Designing a minibinder against a Nocardia AMP-binding protein

The target is an AMP-binding protein from Nocardia amamiensis, and the sequence used here may be just one domain of it. Its binding site combines a helical surface with a neighbouring strand and loops. The effects described below come from computed structures and rankings, so they are plausible predictions that no measurement has verified.

Target sequence: MTPSRRSARRAHHSRARNLLFPQLLTAAVDTAFDSTALRYNPTGDPADQRELTYRELDAMSSRLARYLIGYGVGPGDFVAVAITRSVESVLAMWAVAKTGAAYVPVDPAYPVDRIAHMLSDSGAVLGVTVSAHRVGLPSPGIEWIELDVPVHREKIAVEAAHSVSYLDRLRPLSEQHLAYVIYTSGSTG

Starting minibinder, 90 residues: MKRAIELMQQLYNSLAEFGYEVSSIRLEGDTVVYIQENDGNAVEYIHSPDVMIAKLRVALDYYKNIEYELTEEEQQLAKDLEEYLKEVDQ

Modelled complex:
């Protein structure tokens, strides 16, 4: 008899991939520190295109990671990330990976009850989002950090910018820690 | 360079949940630009040849030194990475 569908879905968890992802980020930073890593457009106007170097992306994500660690986030924890594709989604992903926590991607356009289920089922201890999405997100016993709100932005800005290392994490990261939890929409099983 | 792009794509597919779902790919000389679009806004991830190769080397080293059970896809990717990087090193 095959395992239940619940067991099969948990087989998508990859602890090794979580360890690999931070190493890929480090390789890029070490190789091309001052080179452009991202181009983005904060306003949608083509004339407003901006760039971040690997140095800047590493510094910004390291500050955010330390801010999250200050909330008690580390290996074995789950952090919801409810941010559509943007520079903020990239920073959040890098930052959660640097803490050693698993991230739970949440589409902010999902119905509120669907999002609430994902948060409850995953056991997410914290959420990361932006003000544009916050209104539609439930708060079932977790705090949402809105990256673009001044109080959070200012507190992140005072964190140390140098690369996060194992000494920064609350616990050692191991192969048994999850990288992420995936929830499939519309699935019966 | 074409092979490096193929291998990077395979690596990123294994990490798709980290936001590497791309709308399109653009070449700027030897640089590969991965483009994600959302509601008319775009985030572009810039991959120079040396960054791509550095990431491929780290991925190979990771797969060769981890005693964790690799999936069939990961095993095949590791074999392909090793073959390609030997060519790069010649």
């Amino acid at each position: 008899m095959t395992p239940s569908r619940r067991s099969a879905r948990r087989a998508h968890h990859s602890r090794a991939r979580n360890l690999l992802f931070p190493q890929l980020l480090t390789a890029a930073v070490d190789t091309a520190f001052d080179s452009t890593a991202l181009r983005y457009n904060p306003t949608g106007d083509p004339a407003d295109q901006r760039e971040l170097t690997y140095r800047e992306l590493d510094a910004m994500s390291s500050r955010l990671a330390r801010y999250l660690i200050g909330y008690g986030v580390g290996p074995g924890d789950f952090v919801a990330v409810a941010i559509t594709r943007s520079v903020e989604s990239v920073l959040a992903m890098w930052a959660v990976a640097k803490t050693g926590a698993a991230y739970v991607p949440v589409d902010p356009a999902y119905p509120v009850d669907r999002i609430a289920h994902m948060l409850s089922d995953s056991g997410a201890v914290l959420g990361v989002t932006v003000s544009a999405h916050r209104v539609g997100l439930p708060s079932p016993g977790i705090e949402w950090i809105e990256l673009d709100v001044p109080v959070h932005r200012e507190k992140i800005a005072v964190e140390a910018a140098h690369s996060v290392s194992y000494l920064d994490r609350l616990r050692p990261l191991s192969e048994q820690h999850l990288a992420y939890v995936i929830y499939t929409s519309g699935s019966t099983g | 360079m074409k092979r490096a792009i193929e291998l990077m794509q395979q690596l990123y597919n294994s990490l798709a949940e980290f936001g590497y779902e791309v709308s399109s790919i653009r070449l700027e000389g030897d640089t590969v630009v991965y483009i994600q679009e959302n509601d008319g806004n775009a985030v572009e991830y810039i991959h120079s040849p040396d960054v791509m190769i550095a990431k491929l080397r780290v991925a190979l080293d990771y797969y060769k030194n981890i005693e964790y059970e690799l999936t069939e896809e990961e095993q095949q990717l590791a074999k392909d990475l090793e073959e390609y990087l030997k060519e790069v090193d010649q």

At the start, the binder's third strand pairs with the target's strand at Ala37 to Arg39, while its second helix lies along the target's helix around Leu24.

The first variant carries I46T and K55Q, and the predicted effect is negative. In the binder's third strand, Thr46 keeps the backbone pairing and hydrogen-bonds to target Thr36, but gives up isoleucine's packing against Thr36, Ala37 and Arg39. Gln55, in the second helix, adds a hydrogen bond to the backbone of target Leu24. The new polar contacts apparently fail to repay the lost packing and a lost salt bridge from binder Glu28 to target Arg39.

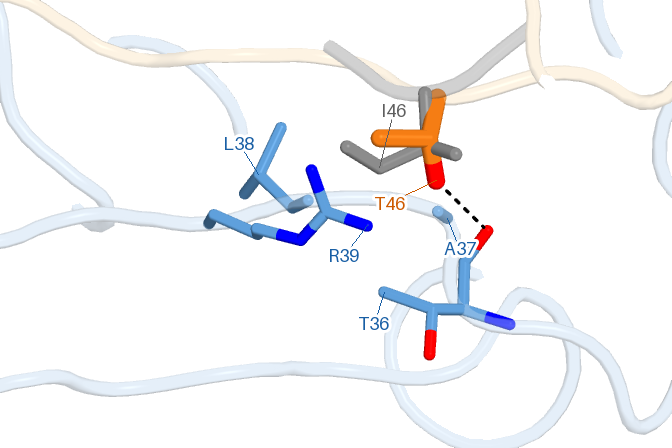
I46T beside target Thr36 to Arg39, with the old side chain in gray, the new one in orange and target residues in blue. Only one of the repeated predictions is pictured each time, with dashes for its possible hydrogen bonds; the text goes by what most predictions agree on, which may be fewer bonds.

F18K with Y68H is predicted to be neutral. Both binder loop positions let go of the target: Phe18 had rested against Phe21, Met93 and Tyr180, and Tyr68 against Ala16. The contacts do not explain why this costs so little.

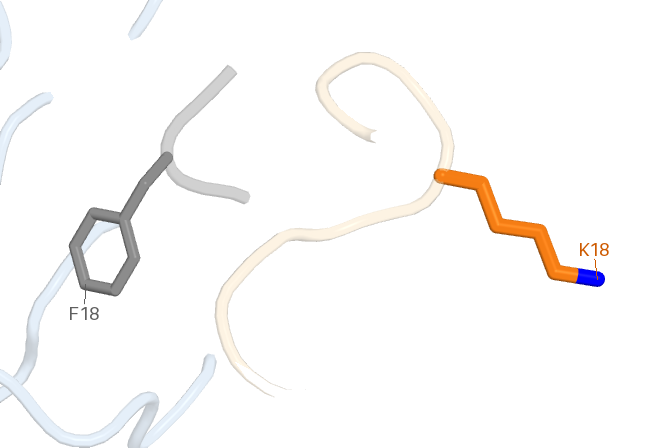
F18K, with the old binder laid onto the new pose and no target residue close enough to draw.

Combining V58L and Y62S in the second helix is predicted to diminish binding sharply. Leu58 reaches target Leu20 but leaves Ala27. Ser62 retains only Leu20, whereas tyrosine also covered Ala16 and Leu19 and hydrogen-bonded to the Ala16 backbone. Serine is probably too small for this nonpolar patch, though either edit could be responsible.

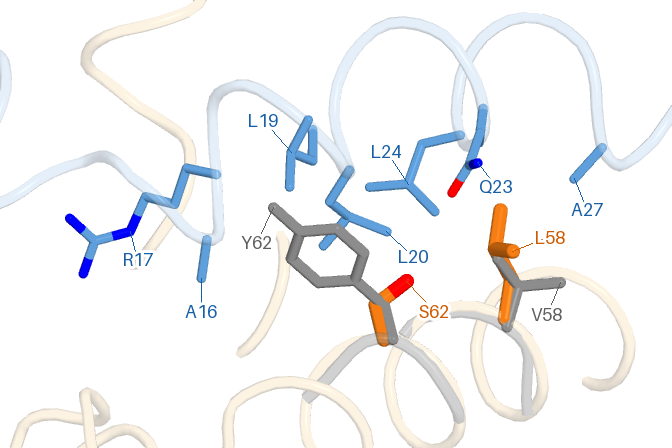
V58L and Y62S near target Ala16, Leu19, Leu20, Gln23, Leu24 and Ala27.

The variant with Y20F, N38Q and Y45F is superior by the score, and all three edits carry forward. Binder Phe45, in the third strand, sits against target Leu38 and Val90 as tyrosine did. Phe20, in a loop, shifts from target Phe21 to graze Met93 and Trp94, and Gln38, in the second strand, only brushes Arg85 and Asp107. Removing hydroxyls from greasy surroundings may help, but the contacts single out no edit.

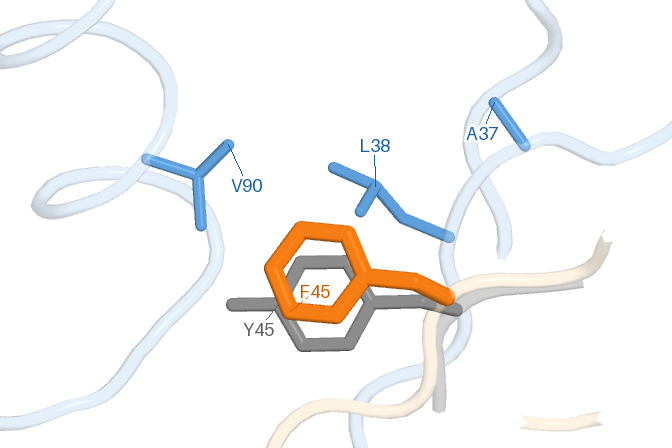
Y45F with target Ala37, Leu38 and Val90.

R26W, V51Q and I66L together are predicted to be deleterious. Trp26 removes a positive charge near target Arg39 but finds no lasting contact, while Leu66 settles against target Ala16 and Glu175. In the second helix, Gln51 keeps valine's contacts with target Ala28 and Tyr54 and adds hydrogen bonds to Ala28, Ala32 and Ser35. The richer contacts leave the decline unexplained, although partly burying an amide can be costly.

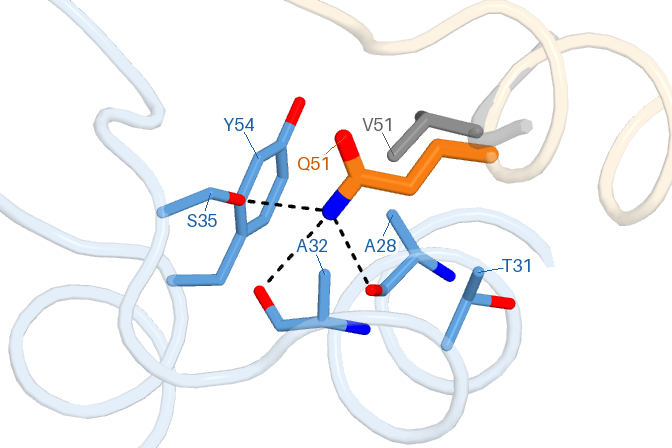
V51Q among target Ala28, Thr31, Ala32, Ser35 and Tyr54.

For I25L, D39N and F45R, the predicted effect is strongly negative. The binder can no longer be placed reliably, so its new contacts are unknown. Binder Ile25 had no stable target contact, and Asp39 sat near the like-charged target Asp107. The likeliest culprit is Arg45, which puts a charge where phenylalanine met target Leu38 and Val90.

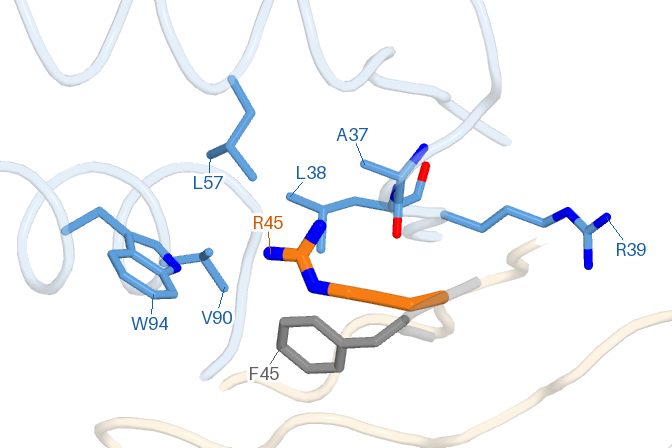
F45R laid onto the earlier design's pose, near target Leu38, Val90 and Trp94.

L15A with Y62A is inferior to the best design so far. In the first helix, Ala15 loses leucine's contacts with target Arg17 and Leu20. Ala62 still touches Leu20, but tyrosine's packing with Arg17 and Leu19 and its hydrogen bond to Glu175 are gone. Both methyl groups seem too short to cover this surface.

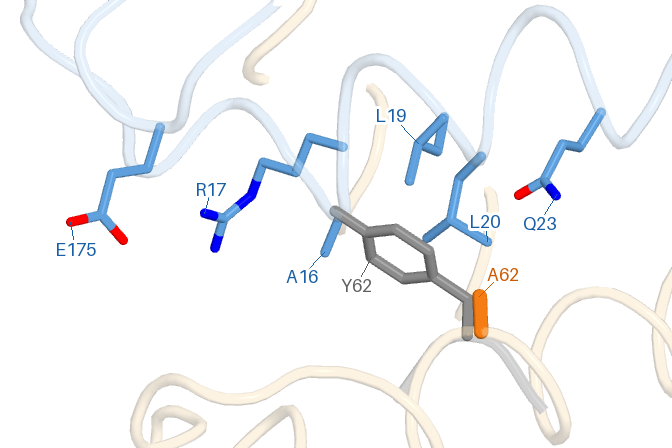
Y62A facing target Arg17, Leu19, Leu20 and Glu175.

The pair D39F and Y62R is predicted to diminish binding. Binder Phe39 replaces a repulsive loop charge with packing against target Thr84 and Pro105 to Pro108. Arg62 keeps target Leu19 and Leu20 but loses Arg17 and the hydrogen bond to Glu175. Giving up the tyrosine may outweigh whatever the loop gains.

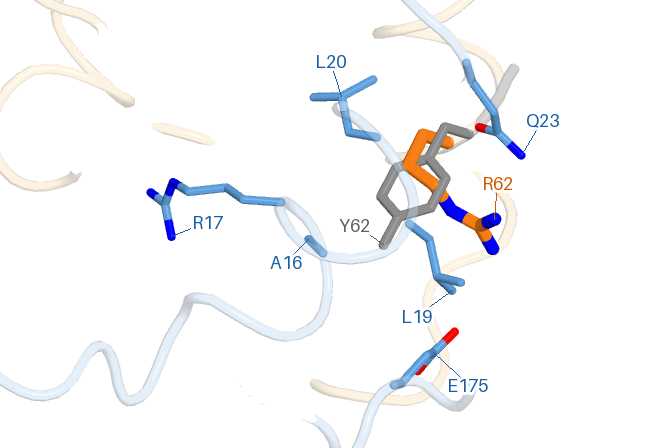
Y62R near target Arg17, Leu19, Leu20 and Glu175.

E44L, I46T and H47N, all in the third strand, are predicted to be highly deleterious. No dependable binding arrangement emerges. Leucine cannot make Glu44's salt bridge to target Arg39, and threonine offers less nonpolar surface than Ile46, while His47 had only skimmed target Tyr54. Weakening the side-chain support on this strand plausibly undoes its pairing with the target.

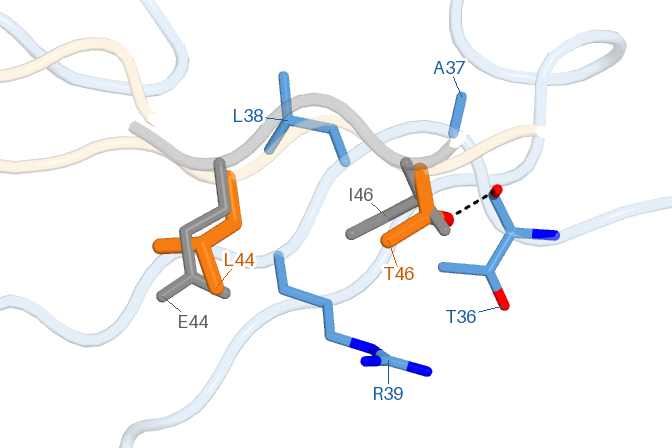
I46T and E44L alongside target Thr36 to Arg39.

With F20I, A54G and L70Q, the predicted effect is negative. Ile20 contacts target Phe21 in place of phenylalanine's light touch on Met93 and Trp94, and Gln70 loses a marginal loop contact with target Arg17. Gly54 loosens alanine's fit against target Ala27 and Thr31, and glycine may also destabilize the binder's second helix.

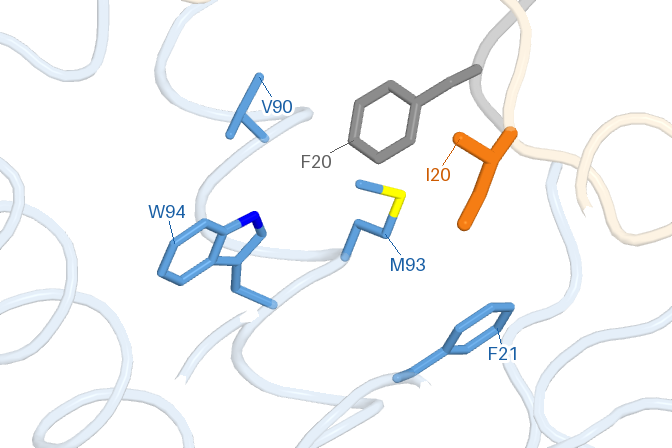
F20I with target Phe21, Val90, Met93 and Trp94.

Y34F with K55F is predicted to boost binding, and this variant becomes the best design so far. Position 34, in the binder's second strand, stays clear of the target. Phe55 covers target Leu24 and Ala28, where lysine reached only Leu24, and an aromatic ring should suit that nonpolar helix face. Elsewhere, binder Phe45 gains target Trp94, and His47 hydrogen-bonds to target Tyr54.

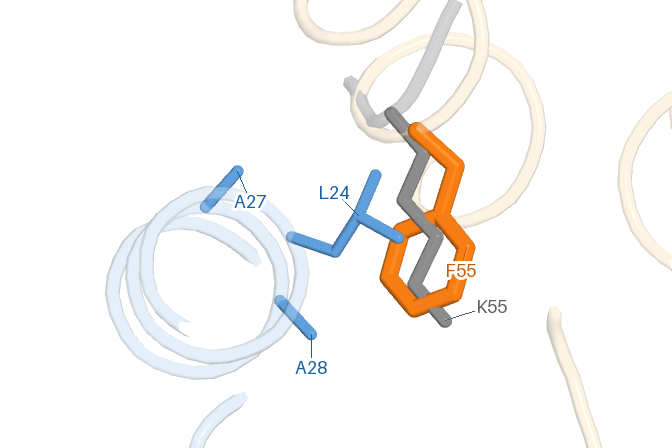
K55F against target Leu24, Ala27 and Ala28.

Restoring starting residues through F20Y, Q38N and F55K gives a variant that is inferior by the score. Binder Phe20 now lies against target Phe21, Met93 and Trp94, and tyrosine drops Met93. Asn38, shorter than glutamine, misses a hydrogen bond to target Arg85, and Lys55 gives up Ala28. Any of these losses could contribute.

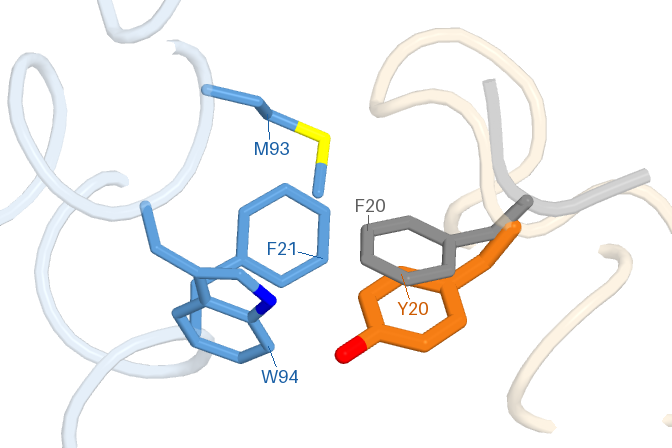
F20Y near target Phe21, Met93 and Trp94.

The combination of F34Y, F55K and I66L is predicted to be deleterious. Binder Tyr34 remains off the interface, and Leu66 loses isoleucine's contact with target Glu175. Lys55 again leaves target Ala28, and binder Phe45 again parts from Trp94. The repetition suggests that Phe55 matters, although it is never changed alone.

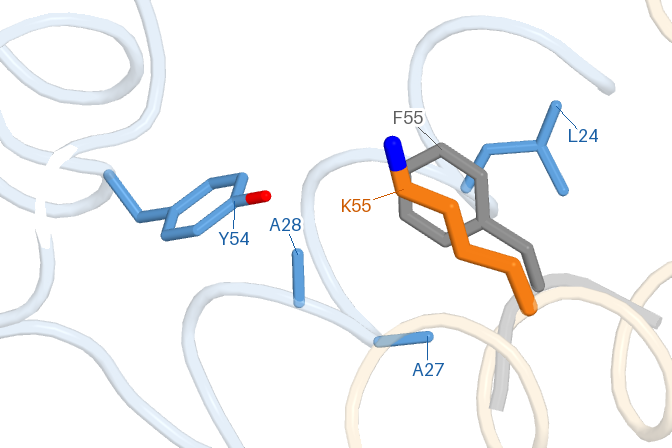
F55K beside target Leu24, Ala27, Ala28 and Tyr54.

A42G with V58Y is predicted to diminish binding greatly. Binder position 42 has only glancing target contacts before and after. Tyr58 adds target Leu20 and Ala27 to valine's Gln23 and Leu24, plus a hydrogen bond to Gln23, yet binder Phe45 loses Trp94. The large ring may wedge the helices apart, or glycine may loosen the binder's third strand.

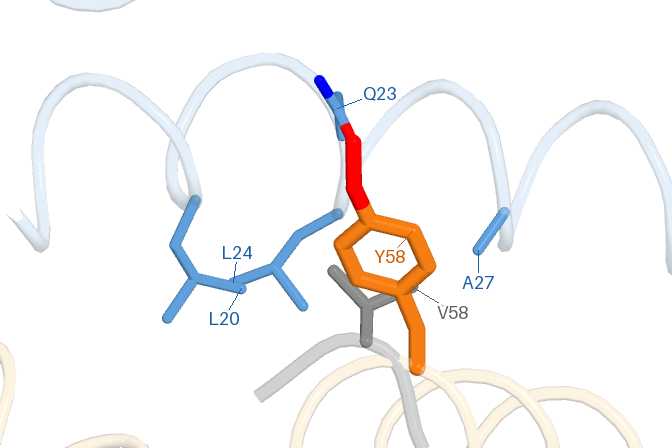
V58Y among target Leu20, Gln23, Leu24 and Ala27.

The variant carrying N41T, Y62L and L70E is inferior by the score. Thr41 weakens the third strand's contact with target Arg85, and position 70 stays away from the target. Leu62 keeps target Leu19 and Leu20 and adds Gln23, but cannot make tyrosine's hydrogen bond to Arg17. Nonpolar bulk alone may be insufficient here.

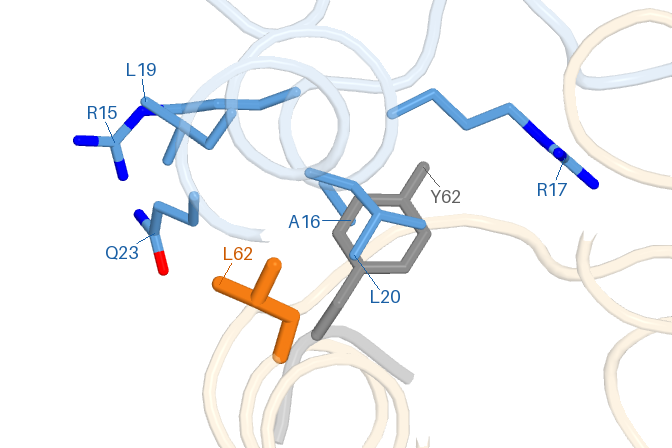
Y62L near target Arg17, Leu19, Leu20 and Gln23.

For L15V, E44R and F45A, the predicted effect is negative. Val15 keeps target Phe21 but falls short of Arg17. Arg44 preserves the backbone pairing with target Arg39 while replacing the salt bridge with a like charge. Ala45 largely vacates the space against target Leu38, Val90 and Trp94. Each edit removes a plausibly useful interaction.

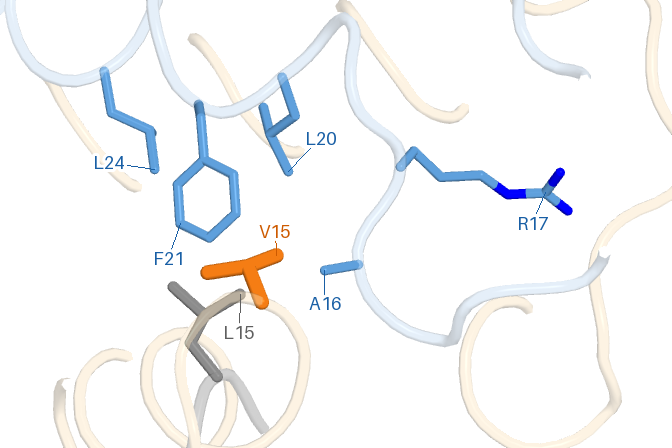
L15V with target Arg17, Leu20, Phe21 and Leu24.

The best design overall carries Y20F, Y34F, N38Q, Y45F and K55F. It is predicted to be far superior to the start, with a confidently modelled interface.

Final sequence: MKRAIELMQQLYNSLAEFGFEVSSIRLEGDTVVFIQEQDGNAVEFIHSPDVMIAFLRVALDYYKNIEYELTEEEQQLAKDLEEYLKEVDQ

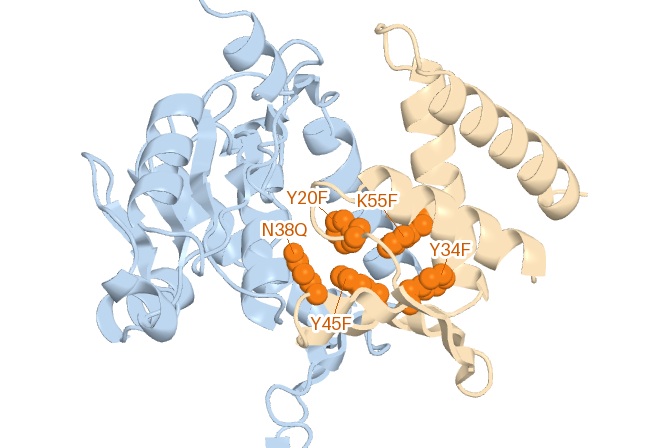
The final complex, with the target in pale blue, the binder in pale orange and side chains that differ from the start as orange spheres.

Because every variant combines edits, preferences at single positions remain inferences. The predictions favor a binder strand paired with target Ala37 to Arg39, carrying acidic Glu44 opposite Arg39, aromatic Phe45 against Leu38, Val90 and Trp94, and nonpolar Ile46. Nearby, they favor binder Phe20 by target Met93 and Gln38 reaching Arg85.

Along the target's helix, the predictions favor binder Leu15, small nonpolar residues at 51, 54 and 58, phenylalanine at 55, and a tyrosine at 62 that both covers target Leu19 and Leu20 and offers a hydrogen bond. They argue against charge or a small side chain at 45, threonine at 46, extra bulk at 58, replacing Tyr62, and trading nonpolar packing for additional hydrogen bonds.